# Reading a Nanobody's Interface with an Acyl Carrier Protein

## The target and its site

The target is acyl carrier protein from Prosthecobacter, a small helical protein of the family that carries growing fatty acid chains. The binder is a nanobody, a single antibody domain that reaches its target mainly through three loops, CDR1, CDR2 and CDR3. Each chain is numbered sequentially from its first residue, so these are not standard antibody numbers.

Target sequence: MSDTLNSVVAIIREAVPGAEINPEADGDRSFKELGIDSLDKMSLLLGIQEKWNLEFTEQEIAELNSINDICRKVG

Starting nanobody: EVKLVESGGGLVQPGGSLRLSCAASGSILLFQKVGWYRQTPGKQRDLVADISHFGRTNYGDSVKGRFTISRDNTKNTVYLQMNSLKPEDTAVYYCYGRGLLNKEYWGQGTQVTVSS

The predicted pose of the binder on its target:
Amino acid sequence: MSDTLNSVVAIIREAVPGAEINPEADGDRSFKELGIDSLDKMSLLLGIQEKWNLEFTEQEIAELNSINDICRKVG
Amino acid sequence: EVKLVESGGGLVQPGGSLRLSCAASGSILLFQKVGWYRQTPGKQRDLVADISHFGRTNYGDSVKGRFTISRDNTKNTVYLQMNSLKPEDTAVYYCYGRGLLNKEYWGQGTQVTVSS
């Protein structure tokens, strides 16, 4: 599991306590399929922004819908 | 729609302490930064302190070592502990938040007066 993937998953677990994520199986599953709602998505993206010192646009937020989407964006 | 409501302001003597609270109507974790600005009449609002999504703190130079920002995520509340207060700290203190897409949220302000 890459350092980027590890970091993204750690941020999601902190933002969504109790999220059950298998990083090797769930990378392309949508956040909706993982039970991560829109408020949870906003919180985890703020964590990603802080970790990688990014500011996402509205369009980028709409396109970031899975763990792998985030990994491709920040990697 | 998130609202920020301050409390805890008032009159205090120099050298005294006050604790300000800012309650958010939604989750405090929906902010990239949340904290406090202050303003005296005729001047711009100045950063007092903020705390990031991961809890990293930042302070204005004039308050370092005297003020402490903290938060309680379960109460969706941010606190400012103000110690060793000086007359120069007299101002309206505003709770401030910056959310996703850099949206800004301001409270209505609470007066802090440091006078003997």

The site is a greasy strip with an acidic border. On the target, L39, M42, L46 and I61 offer nonpolar surface, S43 and Q49 offer polar groups, and E50, E55 and E58 bring negative charge. In the starting model, CDR1 and CDR3 meet around L46, CDR2 lies along S43 to E50, and the far end of CDR3 reaches E55 to I61.

Every structure and every outcome below is computed; no experiment has checked any of them. Each variant changes the current lead, meaning the best-ranked design so far, and replaces it only if it ranks higher.

## CDR1, facing L46

What happens when I28, in CDR1, becomes leucine: I28→L?

Result: I28→L is a better predicted binder, and it becomes the current lead. Neither side chain has a steady contact with the target, so the contacts do not explain the gain. The swap trades one nonpolar side chain for another of the same size, and any benefit is presumably indirect.

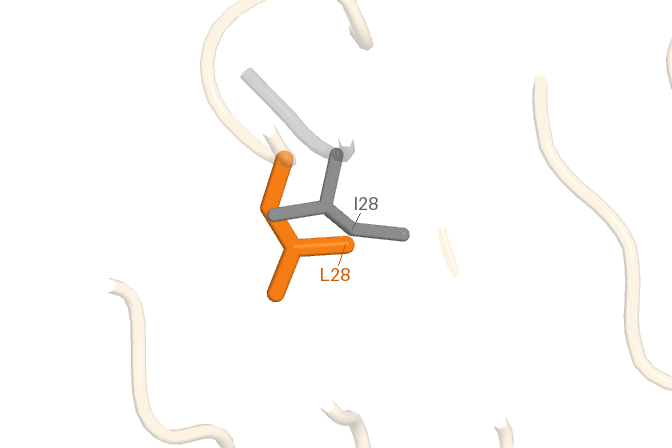
Close-up of I28→L, old side chain gray and new one orange; the target's residues would be blue, but none is close enough to be drawn. These views use one predicted model apiece and draw its polar contacts as dashes; the discussion ignores those that don't recur across predictions.

F31 sits nearby in CDR1, at the edge of the target's L46. What does adding a hydroxyl do, as F31→Y?

Result: F31→Y is disfavored by the calculation, and the current lead stays as it was. Both rings only graze L46, so the contact list shows no clear cause. One inference is that the added polar group is unwelcome beside a nonpolar leucine.

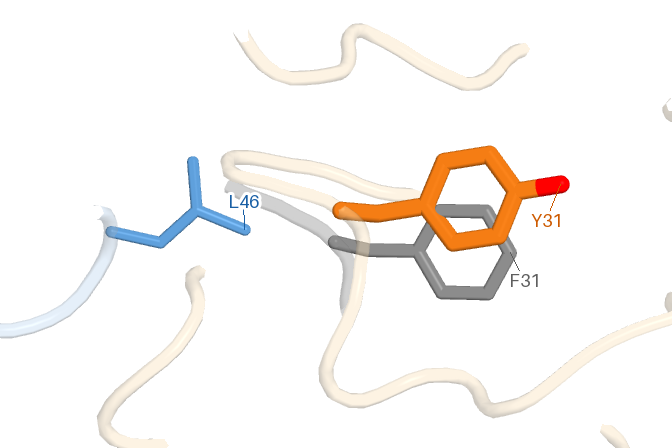
Close-up of F31→Y with the target's L46.

## CDR3 and the acidic border

L100, in CDR3, lies against the target's M42, L46 and I61. What if it becomes small and polar, as L100→S?

Result: L100→S is predicted to be severely damaging and is not kept. The leucine fills a nonpolar patch, whereas the serine variant yields no reliably placed complex, so its contacts cannot be read. Serine probably offers too little nonpolar surface for this spot.

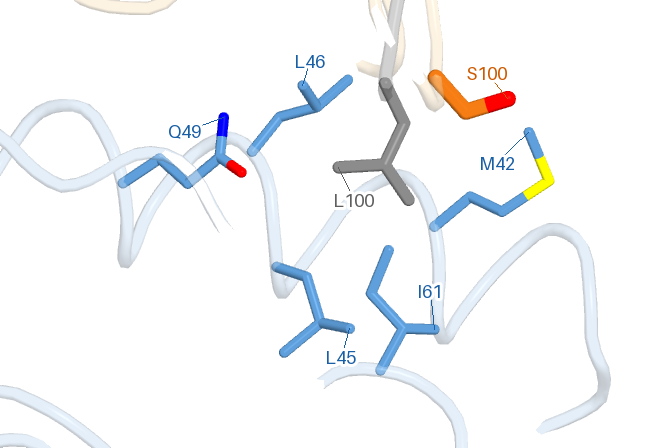
Close-up of L100→S, laid onto the earlier design's pose, with the target's M42, L45, L46, Q49 and I61.

The next variant makes four swaps at once: H53→Y, F54→L and N58→S in CDR2, and N102→R in CDR3. What do they do together?

Result: the four-swap variant is a far better predicted binder, and all four swaps carry forward. Y53 keeps H53's contacts with the target's S43, L46 and G47 and its backbone hydrogen bond to E50, and its side chain adds hydrogen bonds to S43. R102 gains a salt bridge with E55, which N102 only brushed. L54 keeps the backbone hydrogen bond to E50 but gives up F54's contacts with I11, G47 and K51. Position 58 has no steady contact before or after. Because the swaps came together, none can be credited alone.

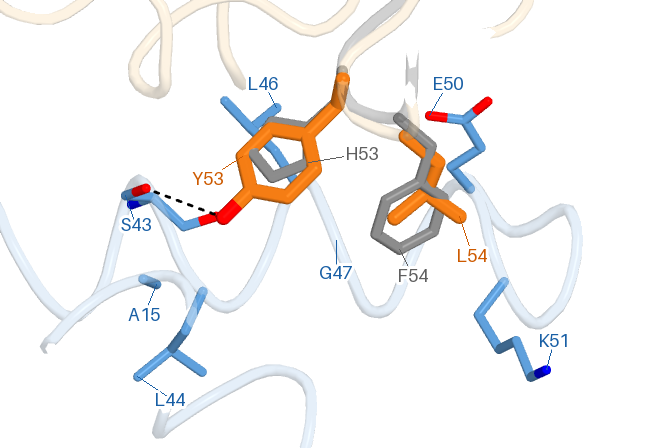
Close-up of H53→Y and F54→L with the target's A15, S43, L44, L46, G47, E50 and K51.

## CDR2, along S43 to E50

Y53 now bonds to the target's S43 and lies over L46 and G47. What if a small nonpolar residue takes its place, as Y53→V?

Result: the predicted effect of Y53→V is negative, so Y53 stays. Valine still touches L46 and gains contact with E50, but the hydrogen bonds to S43 and E50 disappear, as do the contacts with S43 and G47. L54 picks up G47 in partial exchange. The likely reason is that valine has neither tyrosine's ring nor its hydroxyl.

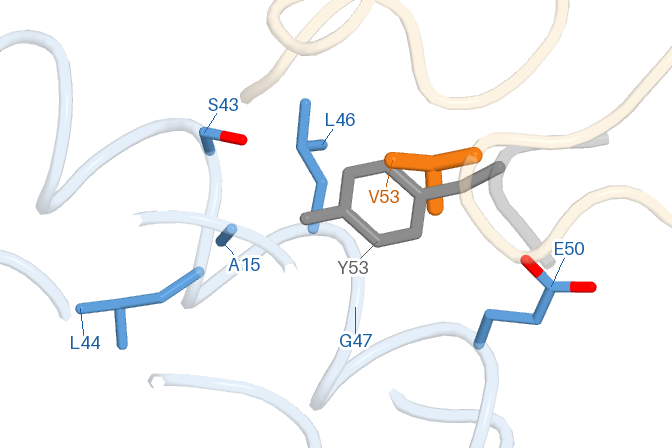
Close-up of Y53→V with the target's A15, S43, L44, L46, G47 and E50.

Next door, L54 touches only E50. What does an aromatic ring do here, as L54→F?

Result: L54→F is predicted to boost binding and becomes part of the current lead, returning position 54 to its starting residue. F54 reaches the target's I11, G47 and K51 as well as E50, and keeps the backbone hydrogen bond to E50. The binder's Q32 also gains a hydrogen bond to E50. The larger ring plausibly covers more of this surface than leucine does.

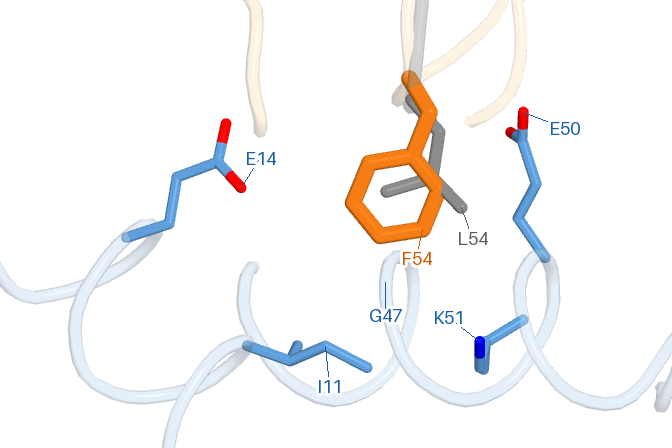
Close-up of L54→F with the target's I11, E14, G47, E50 and K51.

## Around L46, where CDR3 meets CDR1

G99, in CDR3, lies at the margin of the target's L46. What if it gains an acidic side chain, as G99→D?

Result: G99→D is a much poorer predicted binder and is dropped. D99 itself still only skims L46, but its neighbors shift: L30 loses S43, and Q32 loses its hydrogen bonds to L46's backbone and to Q49, while L100 gains L45. A bulkier, charged side chain probably suits this nonpolar spot less than glycine does.

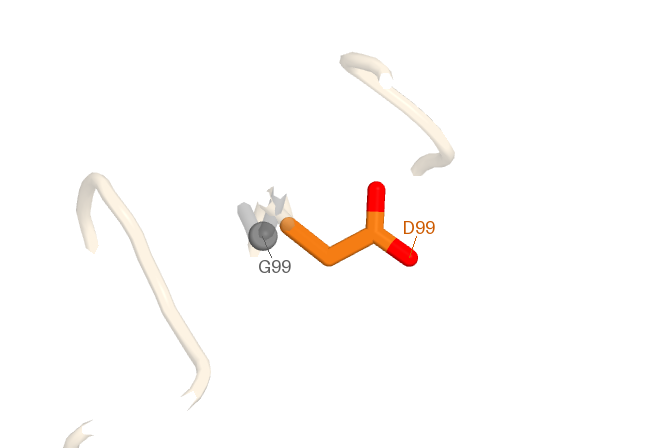
Close-up of G99→D; no target residue is close enough to be drawn.

What if F31, back in CDR1, keeps its nonpolar character but loses its ring, as F31→I?

Result: F31→I is strongly disfavored by the calculation, and F31 remains. The isoleucine has the same marginal contact with the target's L46. Elsewhere, Y53 loses its packing against S43 and L30 gains M42. The aromatic ring may matter here, though the direct contacts do not show how.

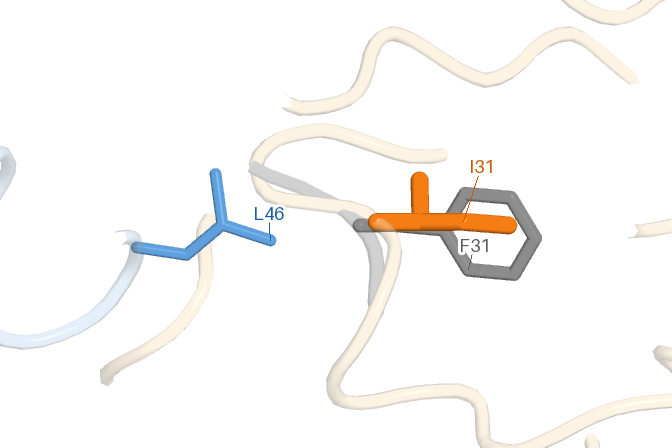
Close-up of F31→I with the target's L46.

Q32, also in CDR1, hydrogen-bonds to L46's backbone, Q49 and E50 on the target, and lies against L46. What does a large aromatic residue do here, as Q32→Y?

Result: Q32→Y is predicted to diminish binding, and the current lead is unchanged. Y32 keeps the contact with L46 but none of the hydrogen bonds, while Y53 gains contact with E50. The greater bulk of tyrosine may be the problem; this variant alone cannot separate that from the lost bonds.

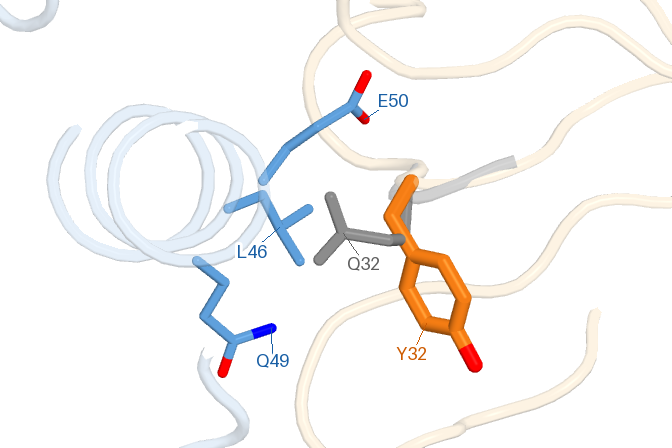
Close-up of Q32→Y with the target's L46, Q49 and E50.

Another variant changes both loops at once: F31→L in CDR1, with G99→L, L100→F and L101→Q in CDR3. How does the set fare?

Result: the combination is predicted to be highly damaging, and none of its swaps is kept. The model gives no dependable placement, so the new contacts are unknown. At stake were L100's contacts with the target's M42, L46 and I61, and L101's with T57, E58 and I61. The polar Q101 is a plausible weak point on that nonpolar surface, but the blame cannot be divided among the four.

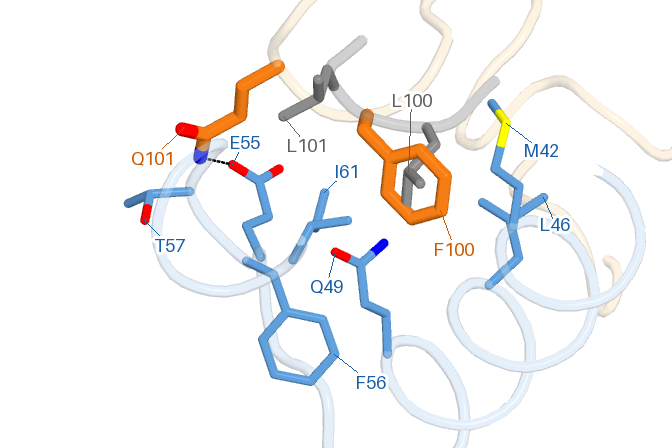
Close-up of L100→F and L101→Q with the target's M42, L46, Q49, E55, F56, T57 and I61.

## CDR2 and CDR3, side by side

S52, in CDR2, hydrogen-bonds to the target's E50. What if it becomes acidic, as S52→D?

Result: with S52→D, the predicted loss is large, so S52 stays. D52 has no steady contact with the target. Q32 also loses its bonds to L46's backbone and Q49, and Y53 loses its side-chain bond to S43's side chain. The simplest inference is repulsion: aspartate and E50 are both negative.

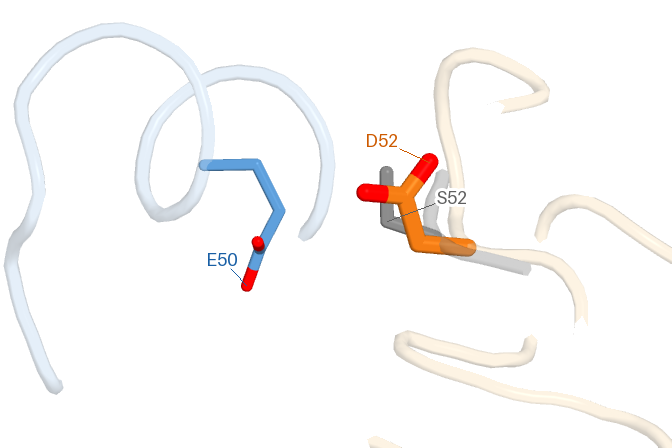
Close-up of S52→D with the target's E50.

Could a larger ring improve on L100 in CDR3, as L100→W?

Result: L100→W is a far poorer predicted binder, and leucine is retained. W100 keeps M42, L46 and I61 and even adds the target's L45 and Q49, yet Q32 loses all its hydrogen bonds. More contact is not a better fit here; tryptophan is probably too large for the space leucine fills.

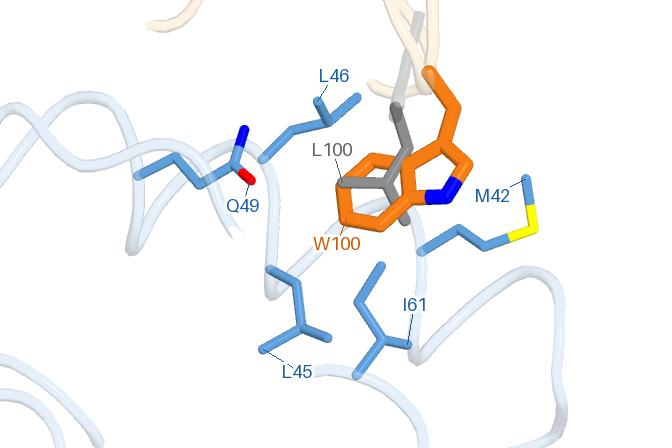
Close-up of L100→W with the target's M42, L45, L46, Q49 and I61.

A further variant spans all three loops: L30→F in CDR1, S52→V and Y53→D in CDR2, and L101→F in CDR3. What is the joint effect?

Result: the calculation strongly disfavors this set, and the current lead stands. No trustworthy pose emerges. The swaps put at risk L30's contacts with the target's L39 and S43, the polar contacts of S52 and Y53, and L101's nonpolar ones. D53 would place a negative charge near E50, a plausible contributor, but the individual effects cannot be separated.

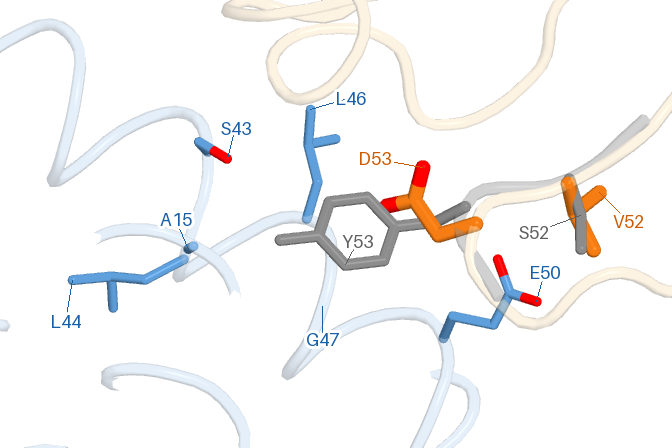
Close-up of Y53→D and S52→V, laid onto the earlier design's pose, with the target's A15, S43, L44, L46, G47 and E50.

## The far end of CDR3

R102 forms a salt bridge with the target's E55. What if the charge is removed, as R102→N?

Result: R102→N is predicted to be tolerated, ranking about level with the current lead, which keeps R102. Asparagine only grazes E55, and the salt bridge is gone. Opposite charges do suit each other, but this one appears to add little to the prediction.

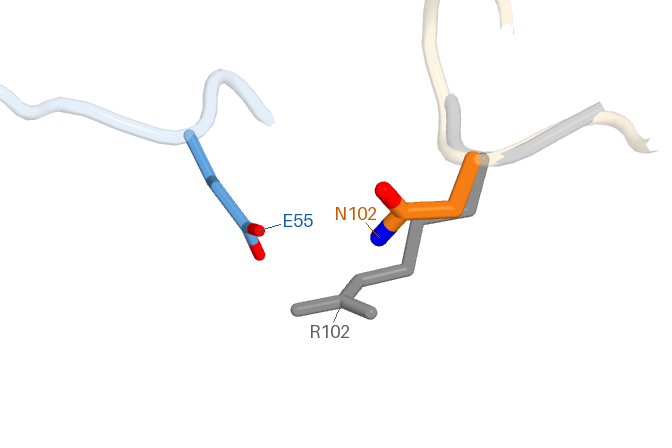
Close-up of R102→N with the target's E55.

What if L101, beside the target's T57, E58 and I61, becomes tyrosine, as L101→Y?

Result: L101→Y is a poorer predicted binder and is set aside. Y101 keeps E58 and I61 but loses T57. The binder's R98 gains a salt bridge with E55, which does not make up the difference. Tyrosine's extra size and polar hydroxyl probably suit this spot less well than compact leucine.

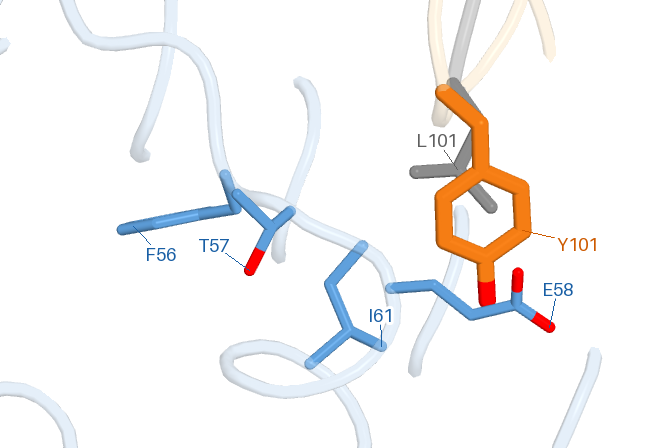
Close-up of L101→Y with the target's F56, T57, E58 and I61.

## CDR2 and Q32 again

F54 spans the target's I11, G47, E50 and K51. What if it becomes acidic, as F54→E?

Result: F54→E is predicted to weaken binding greatly, so F54 stays. The backbone hydrogen bond to E50 survives, but the contacts with I11, G47 and K51 are lost, and the new negative charge sits close to E50. Like charges repel, which is the likeliest reason. L30 also trades S43 for M42, and Q32 loses its contacts with L46.

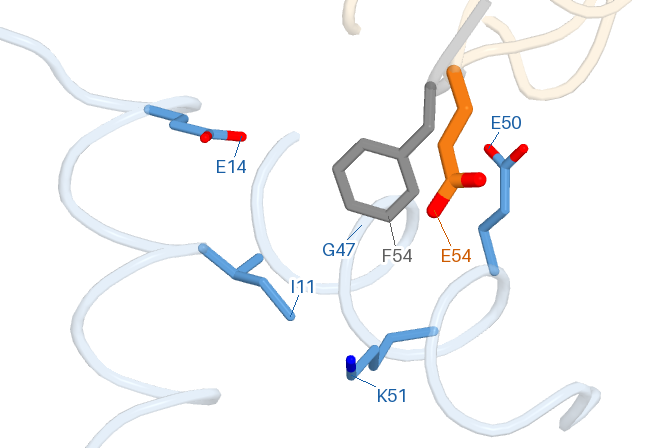
Close-up of F54→E with the target's I11, E14, G47, E50 and K51.

What if Y53 becomes threonine, which keeps a hydroxyl but loses the ring: Y53→T?

Result: Y53→T has a strongly negative predicted effect, and Y53 is kept. The model does not settle on a pose, so the replacement contacts are unknown. A hydroxyl alone seems not to be enough; the smaller side chain lacks the ring that covers the target's L46 and G47.

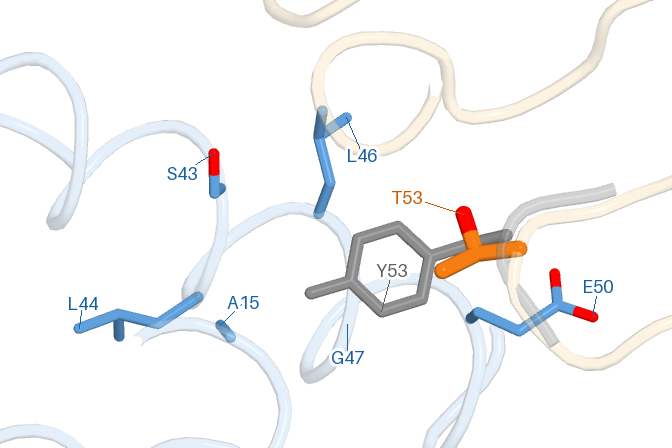
Close-up of Y53→T with the target's A15, S43, L44, L46, G47 and E50.

What if Q32 is cut down to a small polar residue, as Q32→S?

Result: Q32→S is predicted to be roughly neutral, and the current lead keeps Q32. Serine only skims the target's L46 and E50, and glutamine's hydrogen bonds are gone. Those bonds therefore seem to carry little predicted weight by themselves, which makes bulk the likelier trouble with tyrosine at this position.

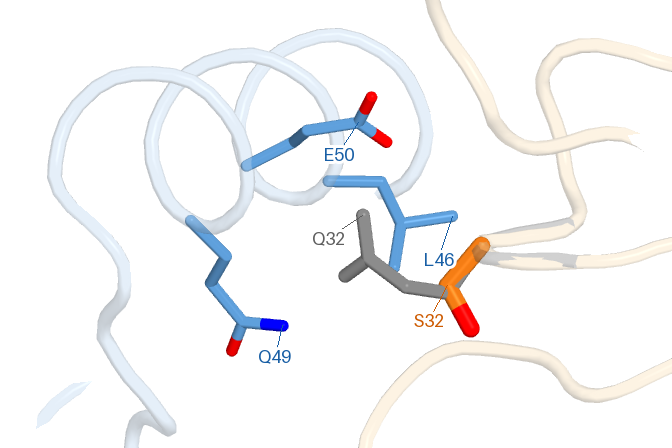
Close-up of Q32→S with the target's L46, Q49 and E50.

## The best design

The overall best is the current lead after L54→F. It differs from the starting nanobody by I28→L, H53→Y, N58→S and N102→R, and it is predicted to bind far better.

Final nanobody: EVKLVESGGGLVQPGGSLRLSCAASGSLLLFQKVGWYRQTPGKQRDLVADISYFGRTSYGDSVKGRFTISRDNTKNTVYLQMNSLKPEDTAVYYCYGRGLLRKEYWGQGTQVTVSS

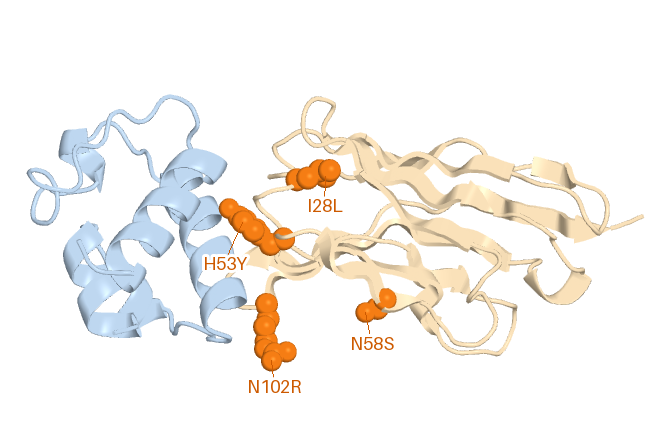
The whole final complex, target pale blue and binder pale orange, with the side chains that differ from the start as orange spheres.

## What this target wants from a binder

The predictions favor a nonpolar core in CDR3. Position 100 wants a leucine-sized nonpolar side chain against the target's M42, L46 and I61: serine and tryptophan both fare far worse. Position 101 also favors leucine over tyrosine, beside T57, E58 and I61.

In CDR2, position 53 favors tyrosine, which combines a ring over L46 and G47 with hydrogen bonds to S43; valine and threonine both do worse. Whether tyrosine beats the original histidine by itself remains open, since that swap came with three others. Position 54 favors phenylalanine over leucine, and strongly over glutamate. Position 52 favors a small polar serine, able to bond to E50.

In CDR1, phenylalanine is preferred at position 31 over tyrosine and isoleucine, for reasons the contacts leave unclear. Position 32 accepts glutamine or serine but not tyrosine. Leucine at 28 helps without touching the target, while the role of serine at 58 is untested alone.

Above all, the predictions advise against adding negative charge near E50, as the acidic swaps at 52 and 54 show. Glycine at 99 is also best left alone, since aspartate there is heavily penalized. A positive charge facing E55 is reasonable but, on this evidence, optional.